# Mutants of a minibinder designed against Pseudomonas DnaK suppressor protein

Target, DnaK suppressor protein from Pseudomonas: MALMSVEQLLDQAEDEYMSADQLAFFKDRLEVKAAELRDRLLSCQASCEIERHPDEADFASDEENRVVAASMIERDRETLSHVLKALEILALGDYGFCQETGEAIGVKRLLLVPESLYSVESMRVLEAKGMHQRQVA

Starting binder: DDYFDFLKGLSIEELREKAIDLAQNGDDEDLAAFAWQLFKAMSRNTSDPKTARNYYDILDELSEFAEEEEEEKKQ

Backbone model:
């Protein structure tokens, strides 16, 4: 079955929220995003076998690049973890609804961040209560 | 059509300006297409971690701008 376009998705009525066709659309996006992140992590881990160039003496620049590269790997892992959790929730039939309140997250939000598990309002409440884990809004 | 190549032709500053404009003035389809292609540009940049970080930062900003627009419309 062919996936609908973004335009078609945005034109659907509210009572079609997370219909089988919408779930198929977001499942495909999540699977693509997961594959992209896995491939990126494999490539970046291979690059961690750092070639040595003893003639280069810009030590501060090299250190900054290492710090940024390490943080990007960690962020990629975190994003992949959220994507895989969203796929799990999709398989359980709960995708597209805030995991704290049950409110619809919204097609517009999910088109930007398909791995979102919480509404923006729920993220703000969790932060106000001192929750220390970063949540995907 | 080949939005990925278009994004590669823009500076980080130009991409940030485009993201802000789409979040404030663009339609939802254009915003979604920009975000999706920017993610792909980020994910495929394996040789320059600073550029990949800049792409991630723009994606975060784009999402935050869209959230702010939705809240203002509800009021």
């Amino acid at each position: 079955m062919a996936l609908m376009s973004v335009e078609q998705l945005l034109d659907q009525a509210e009572d079609e929220y997370m219909s089988a066709d919408q779930l198929a659309f977001f499942k495909d996006r999540l699977e693509v995003k997961a594959a992209e992140l896995r491939d990126r992590l494999l490539s970046c881990q291979a690059s961690c076998e750092i070639e040595r160039h003893p003639d280069e003496a810009d030590f501060a620049s090299d250190e900054e690049n290492r710090v940024v590269a390490a943080s990007m790997i960690e962020r990629d892992r975190e994003t992949l973890s959220h994507v895989l959790k969203a796929l799990e929730i999709l398989a359980l039939g709960d995708y597209g609804f805030c995991q704290e309140t049950g409110e619809a997250i919204g097609v517009k939000r999910l088109l930007l961040v398909p791995e979102s598990l919480y509404s923006v309002e729920s993220m703000r409440v969790l932060e106000a209560k001192g929750m220390h884990q970063r949540q995907v809004a | 059509d080949d939005y990925f190549d278009f994004l590669k032709g823009l500076s980080i500053e130009e991409l940030r300006e485009k993201a802000i404009d789409l979040a404030q003035n663009g339609d939802d389809e254009d915003l979604a297409a920009f975000a999706w292609q920017l993610f792909k540009a980020m994910s495929r940049n394996t040789s320059d971690p600073k550029t990949a970080r800049n792409y991630y930062d723009i994606l975060d900003e784009l999402s935050e701008f869209a959230e702010e627009e939705e809240e203002e419309k509800k009021q």

All structures and binding changes described here were computational predictions, not experimental observations.

## Tyrosine in place of Leu59

The binder's Leu59, in its fourth helix, made no lasting contact with the target. With tyrosine there, predicted binding was impaired. Tyr59 hydrogen-bonded to the target's Lys33 and Leu112 backbone, but binder Tyr56 lost its hydrogen bond to target Asp76. Accommodating the ring may have disturbed neighboring contacts.

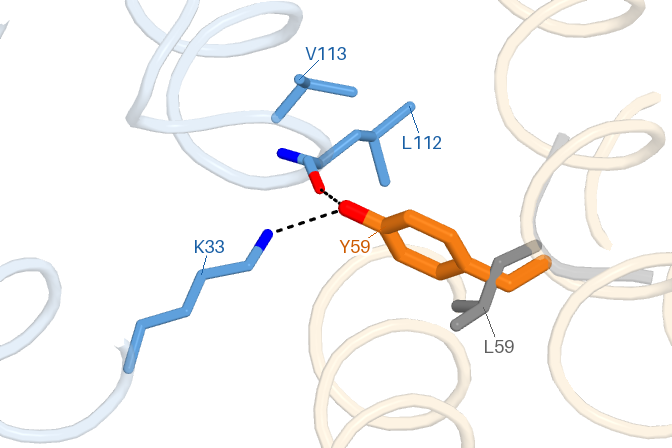
Tyrosine in place of binder Leu59 with target Lys33, Leu112 and Val113; close-ups show the old side chain gray, the new one orange and target residues blue. Each close-up shows one of several predicted models, with close polar atoms joined by dashes; the text follows the consensus of the predictions, so the two can differ.

## Tryptophan in place of Phe39 and alanine in place of Arg44

In the binder's third helix, Phe39 rested against target Lys33, Glu36 and Leu37, while Arg44 formed a salt bridge with Glu36. Benchmarked against the starting design, this mutant ranked lower for predicted binding. Trp39 retained the same partners, but Ala44 reached none. The missing salt bridge was a plausible cause, although the mutations were not separated.

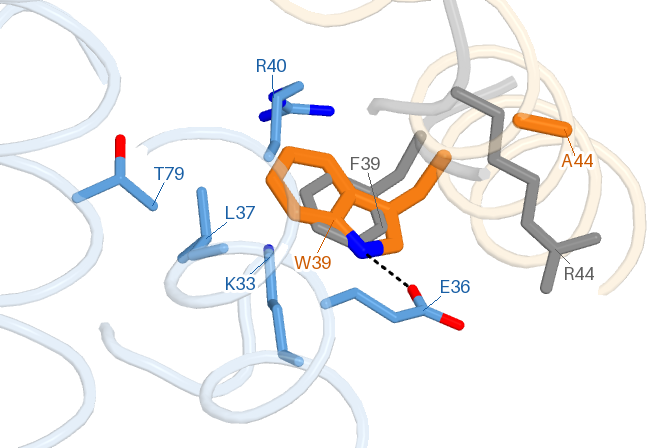
Tryptophan and alanine in place of binder Phe39 and Arg44, with target Lys33, Glu36, Leu37 and Arg40.

## Asparagine in place of Ser43 and tryptophan in place of Tyr56

Binder Ser43 hydrogen-bonded to target Glu36; binder Tyr56 lay against target Met72 and Arg75 and hydrogen-bonded to Asp76. Set against the starting design, the mutant was a weaker binder in the model. Both hydrogen bonds survived, but Trp56 and binder Arg53 lost touch with Met72. Poorer burial of that methionine may have contributed.

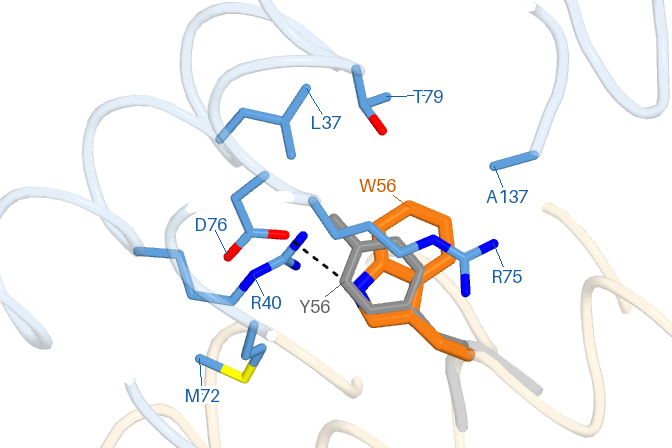
Tryptophan in place of binder Tyr56, with target Met72, Arg75 and Asp76.

## Histidine in place of Glu29 and asparagine in place of Glu70

Binder Glu29 contacted target Val6 and the similarly charged Glu7, while binder Glu70 only grazed target Lys108 and Arg109. As for predicted binding, this mutant held the target about as tightly as the starting design. His29 kept both neighbors without the charge repulsion, and Asn70 remained peripheral. Neither position appeared to contribute much.

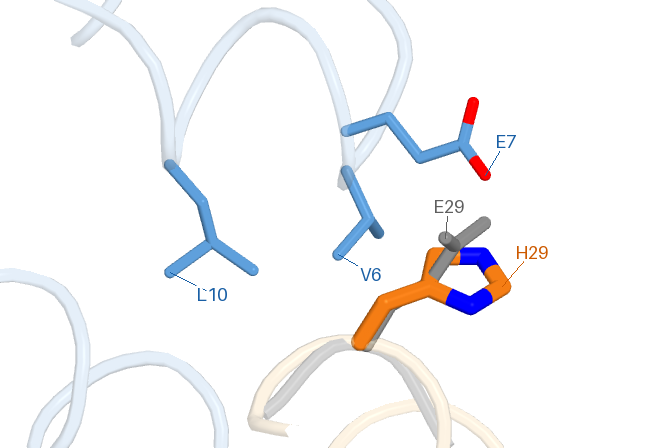
Histidine in place of binder Glu29, with target Val6, Glu7 and Leu10.

## Methionine in place of Ser43 and isoleucine in place of Pro49

Binder Ser43 supplied a hydrogen bond to target Glu36, and Pro49, early in the binder's fourth helix, sat against target Val68 and Ala69. The pair merited attention because it impaired computed binding. Ile49 kept the proline's partners, and Met43 touched target Glu36, Leu37 and Arg40 but lost the hydrogen bond. Binder Lys50 also lost its salt bridge to target Glu64. The added nonpolar contact apparently could not replace these polar interactions.

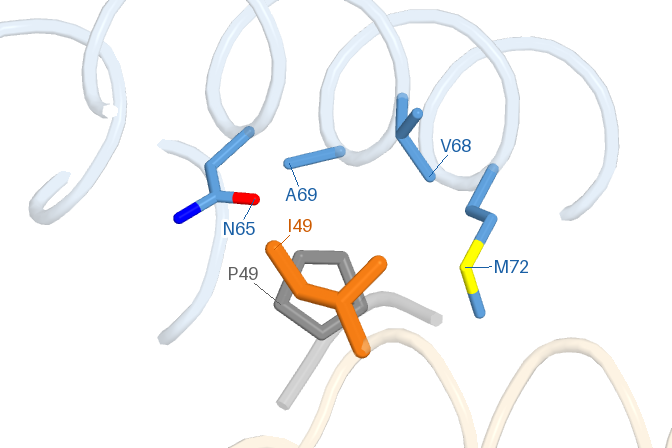
Isoleucine in place of binder Pro49, with target Asn65, Val68, Ala69 and Met72.

## Aspartate in place of Trp36 and of Asn45

Binder Trp36 covered target Arg29 and Val32, and the binder's loop residue Asn45 made a backbone hydrogen bond to target Arg40. With both aspartates, predicted engagement was severely impaired. Asp36 only brushed Arg29, Asp45 lost contact, and the binder shifted on the target. A short, charged side chain was probably a poor substitute for the broad indole ring, though either mutation could have contributed.

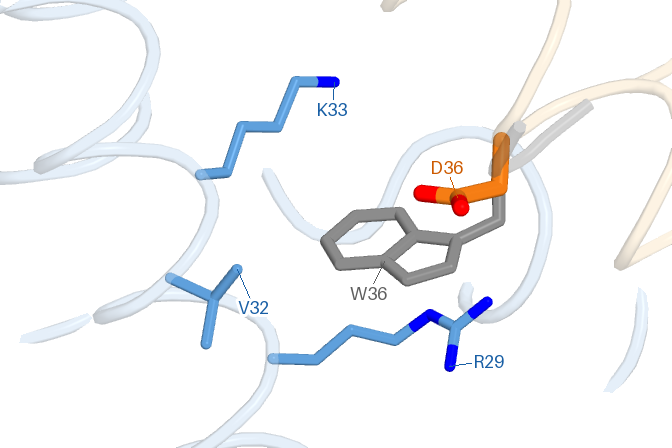
Aspartate in place of binder Trp36, with target Arg29, Val32 and Lys33.

## Tyrosine in place of Glu29

Binder Glu29 lay beside target Val6 and Glu7. Compared with the starting design, the tyrosine mutant ranked about equally for predicted binding. Tyr29 touched the same residues. As with histidine, removing the negative charge brought no evident benefit, suggesting a tolerant position.

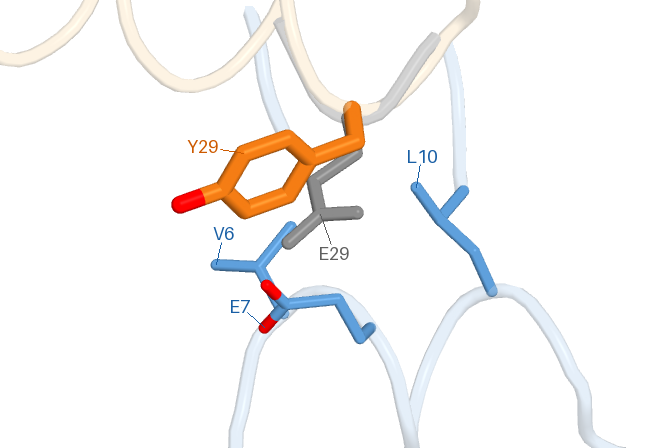
Tyrosine in place of binder Glu29, with target Val6, Glu7 and Leu10.

## Glutamine in place of Phe39

The ring of binder Phe39 spanned target Lys33, Glu36 and Leu37. The glutamine mutant, set against the starting design, was predicted to be a weaker binder. Gln39 touched only Lys33, and binder Met42 and Asn45 lost their backbone hydrogen bonds to target Arg40. The leucine and the aliphatic stems of its charged neighbors probably suited an aromatic ring better than an amide.

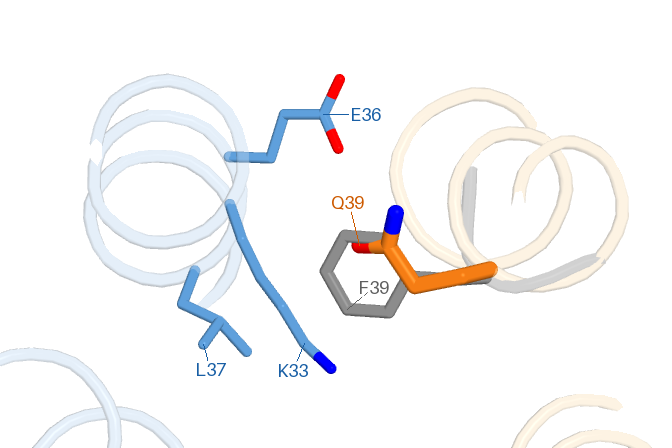
Glutamine in place of binder Phe39, with target Lys33, Glu36 and Leu37.

## Aspartate in place of Met42 and of Thr46

Binder Met42 leaned on target Arg40 and hydrogen-bonded to it through the backbone; binder Thr46 touched target Ser43. In the model, this mutant bound far more loosely. Asp42 formed a salt bridge with Arg40, but Asp46 lost contact, and binder Ser43 and Arg44 lost their polar bonds to target Glu36. Extra negative charge near target Glu36 and Asp76 may have outweighed the new bridge.

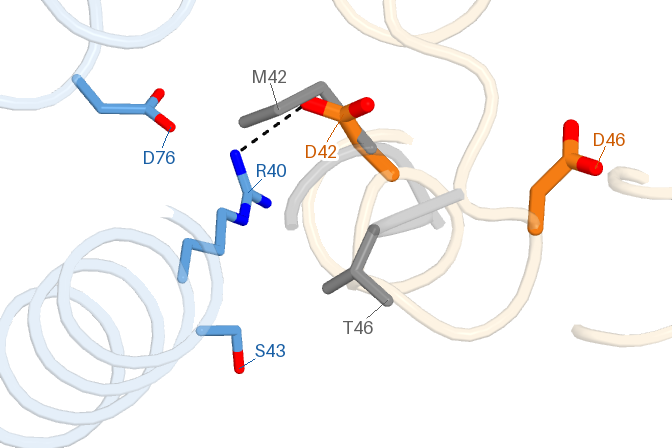
Aspartates in place of binder Met42 and Thr46, with target Arg40, Ser43 and Asp76.

## Tyrosine in place of Met42

Binder Met42, near the end of the third helix, had target Arg40 as its only partner. Tyrosine was notable here because it improved predicted binding, and this mutant became the best design so far. Tyr42 kept the backbone bond and both contacted and hydrogen-bonded to target Arg40 and Asp76. Linking two target helices apparently outweighed the loss of binder Tyr56's bond to Asp76 and of the salt bridges from binder Asp57 and Asp60 to target Arg75.

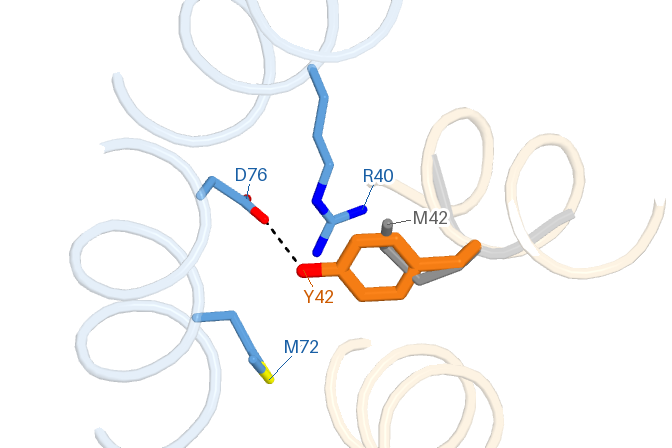
Tyrosine in place of binder Met42, with target Arg40, Met72 and Asp76.

## Isoleucine in place of Tyr56

In the Tyr42 design, binder Tyr56 rested against target Met72 and Arg75. With isoleucine there, engagement was predicted to weaken. Ile56 kept both partners, and binder Asp60 regained its salt bridge to Arg75, so the contacts did not explain the decline.

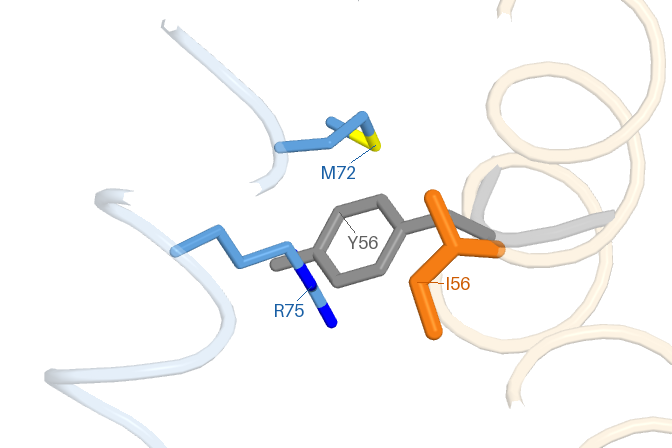
Isoleucine in place of binder Tyr56, with target Met72 and Arg75.

## Tyrosine in place of Pro49

Binder Pro49 now touched target Asn65, Val68 and Ala69. Benchmarked against the best design so far, the mutant ranked lower for computed binding. Tyr49 kept those partners, reached target Cys44 and gained a backbone hydrogen bond to Asn65. As with isoleucine, the loss of proline's rigidity near the helix start may have mattered more than the contacts.

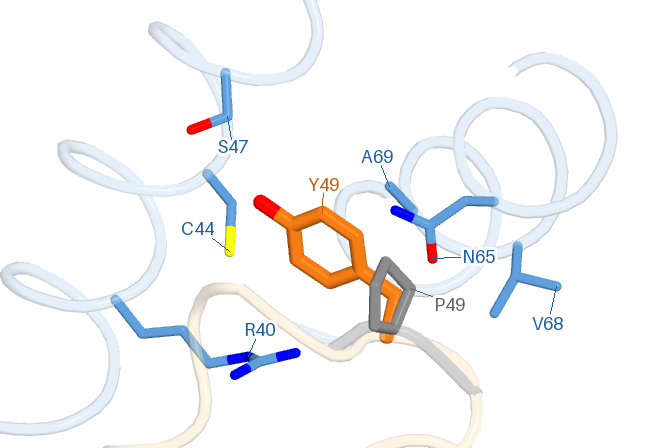
Tyrosine in place of binder Pro49, with target Cys44, Asn65, Val68 and Ala69.

## Isoleucine in place of Tyr42 and leucine in place of Glu69

Binder Tyr42 linked target Arg40 and Asp76, and binder Glu69 formed a salt bridge with target Lys108. Relative to the best design so far, the mutant was a weaker predicted binder. Ile42 touched only Arg40, without hydrogen bonds, and Leu69 had no partner. Both mutations removed polar interactions, so either could have been responsible.

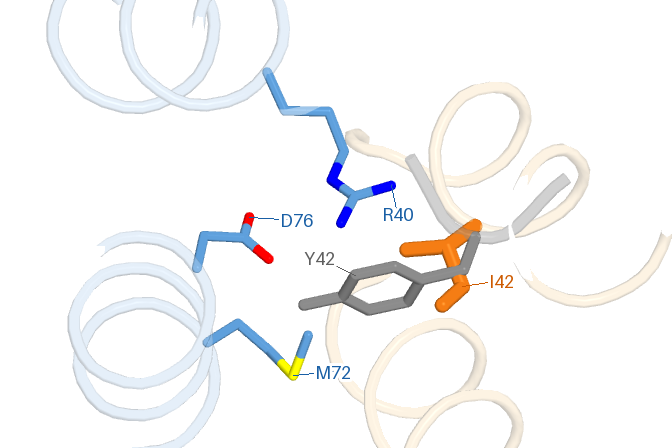
Isoleucine in place of binder Tyr42, with target Arg40, Met72 and Asp76.

## Asparagine in place of Ser43 and leucine in place of Glu67

Binder Ser43 hydrogen-bonded to target Glu36, while binder Glu67 touched target Val120 and paired with Arg124. This mutant was modelled as binding more loosely than the best design so far. Asn43 kept the hydrogen bond, but binder Arg44 lost its bridge to Glu36. Leu67 met target Arg109 and Val120 without a salt bridge, probably a poorer match for this basic patch.

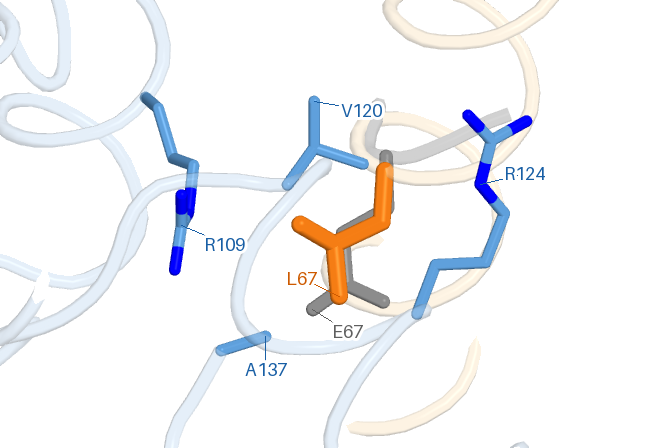
Leucine in place of binder Glu67, with target Arg109, Val120 and Arg124.

## Glutamate in place of Ala33 and tryptophan in place of Phe39

Binder Ala33 had no consistent partner, and binder Phe39 lay across target Lys33, Glu36 and Leu37. The combination was of interest because it improved predicted binding, and it was carried forward with Tyr42. Glu33 made no stable contact, while Trp39 kept all three partners. The larger ring may have covered them better, but the mutations were not separated. The result also cast suspicion on Ala44 in the earlier Trp39 mutant.

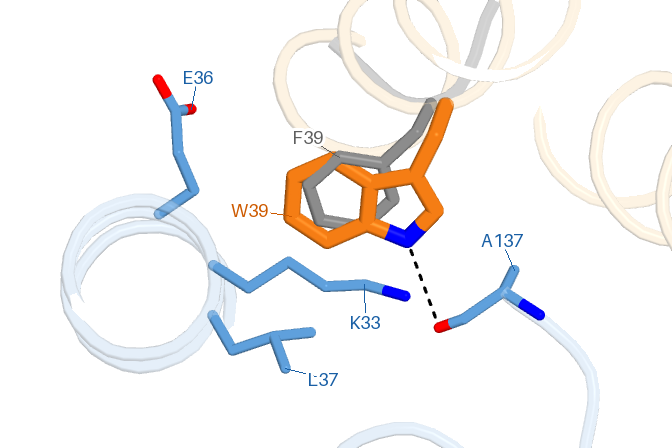
Tryptophan in place of binder Phe39, with target Lys33, Glu36 and Leu37.

## Alanine in place of Asn45 and of Glu71

Binder Asn45 bonded to target Arg40 through its backbone, and binder Glu71 touched target Val120 and paired with Arg124. With both alanines, predicted engagement was enhanced, and both were retained. Ala45 preserved the backbone bond, which needed no particular side chain, while Ala71 hardly reached Arg124. Binder Ser63 gained a hydrogen bond to the target's Ala137 backbone, but salt bridges were lost, so the contacts explained the gain only partly.

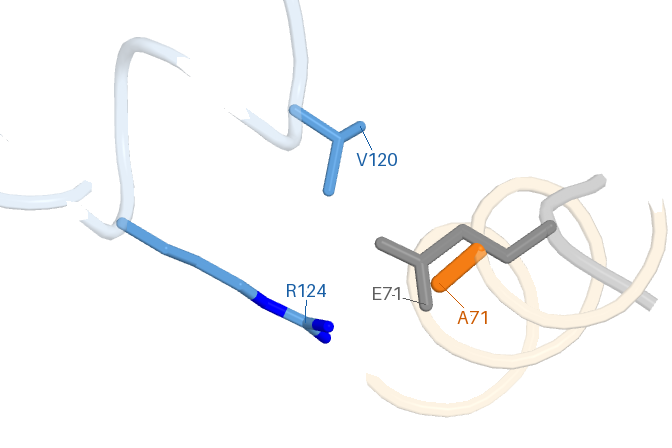
Alanine in place of binder Glu71, with target Val120 and Arg124.

## Alanine in place of Arg44 and methionine in place of Arg53

Binder Arg44 formed a salt bridge with target Glu36, and binder Arg53 lay against target Met72. Benchmarked against the best design so far, this mutant ranked far lower for predicted binding. Met53 contacted target Val68 and Met72, but Ala44 touched nothing, and binder Ser43 and Ser63 lost their hydrogen bonds. Although binder Lys40 paired with Glu36 instead, both Ala44 mutants had declined, suggesting a role for Arg44 without isolating it.

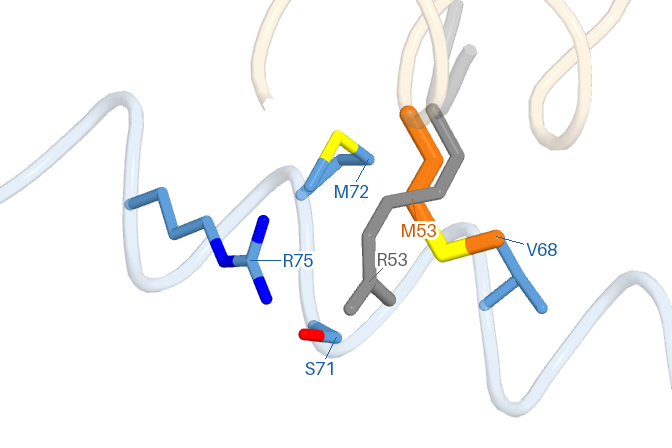
Methionine in place of binder Arg53, with target Val68, Ser71, Met72 and Arg75.

## The final design and the target's preferences

The best design overall carried Glu33, Trp39, Tyr42, Ala45 and Ala71. It ranked far above the starting design for predicted binding, with a confidently modelled interface.

Final binder: DDYFDFLKGLSIEELREKAIDLAQNGDDEDLAEFAWQLWKAYSRATSDPKTARNYYDILDELSEFAEEEEAEKKQ

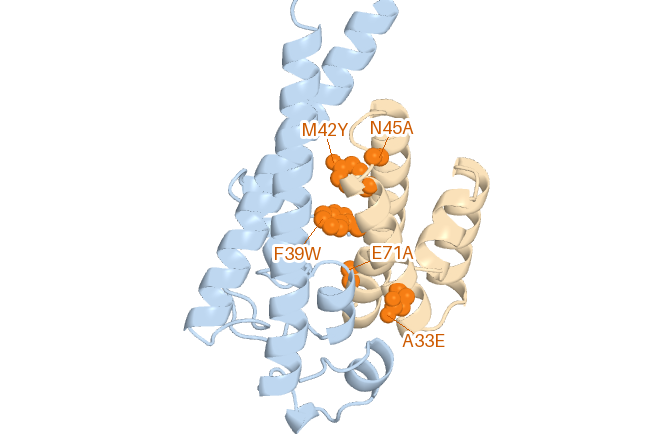
The final complex, with the target pale blue, the binder pale orange and side chains differing from the start as orange spheres.

The predictions favored aromatic side chains along the binder's third helix: Trp36 over target Arg29 and Val32, tryptophan or phenylalanine at 39 over target Lys33, Glu36 and Leu37, and Tyr42 between target Arg40 and Asp76. Only Tyr42 improved predicted binding as a single mutation. Target Glu36 appeared best served by binder Ser43 and Arg44.

In the binder's fourth helix, the predictions favored keeping Pro49 against target Val68 and Tyr56 against target Met72 and Arg75. More tentatively, they supported Arg53 beside target Met72, and glutamates at 67 and 69 facing target Arg134 and Lys108 in the final model. Binder position 29 was tolerant, and alanine sufficed at 45 and 71.

The predictions disfavored the aspartate pairs at binder positions 36 and 45 or 42 and 46, glutamine at 39, and combinations that removed Arg44. They also argued against tyrosine at 49 or 59, where additional contacts came with weaker computed binding.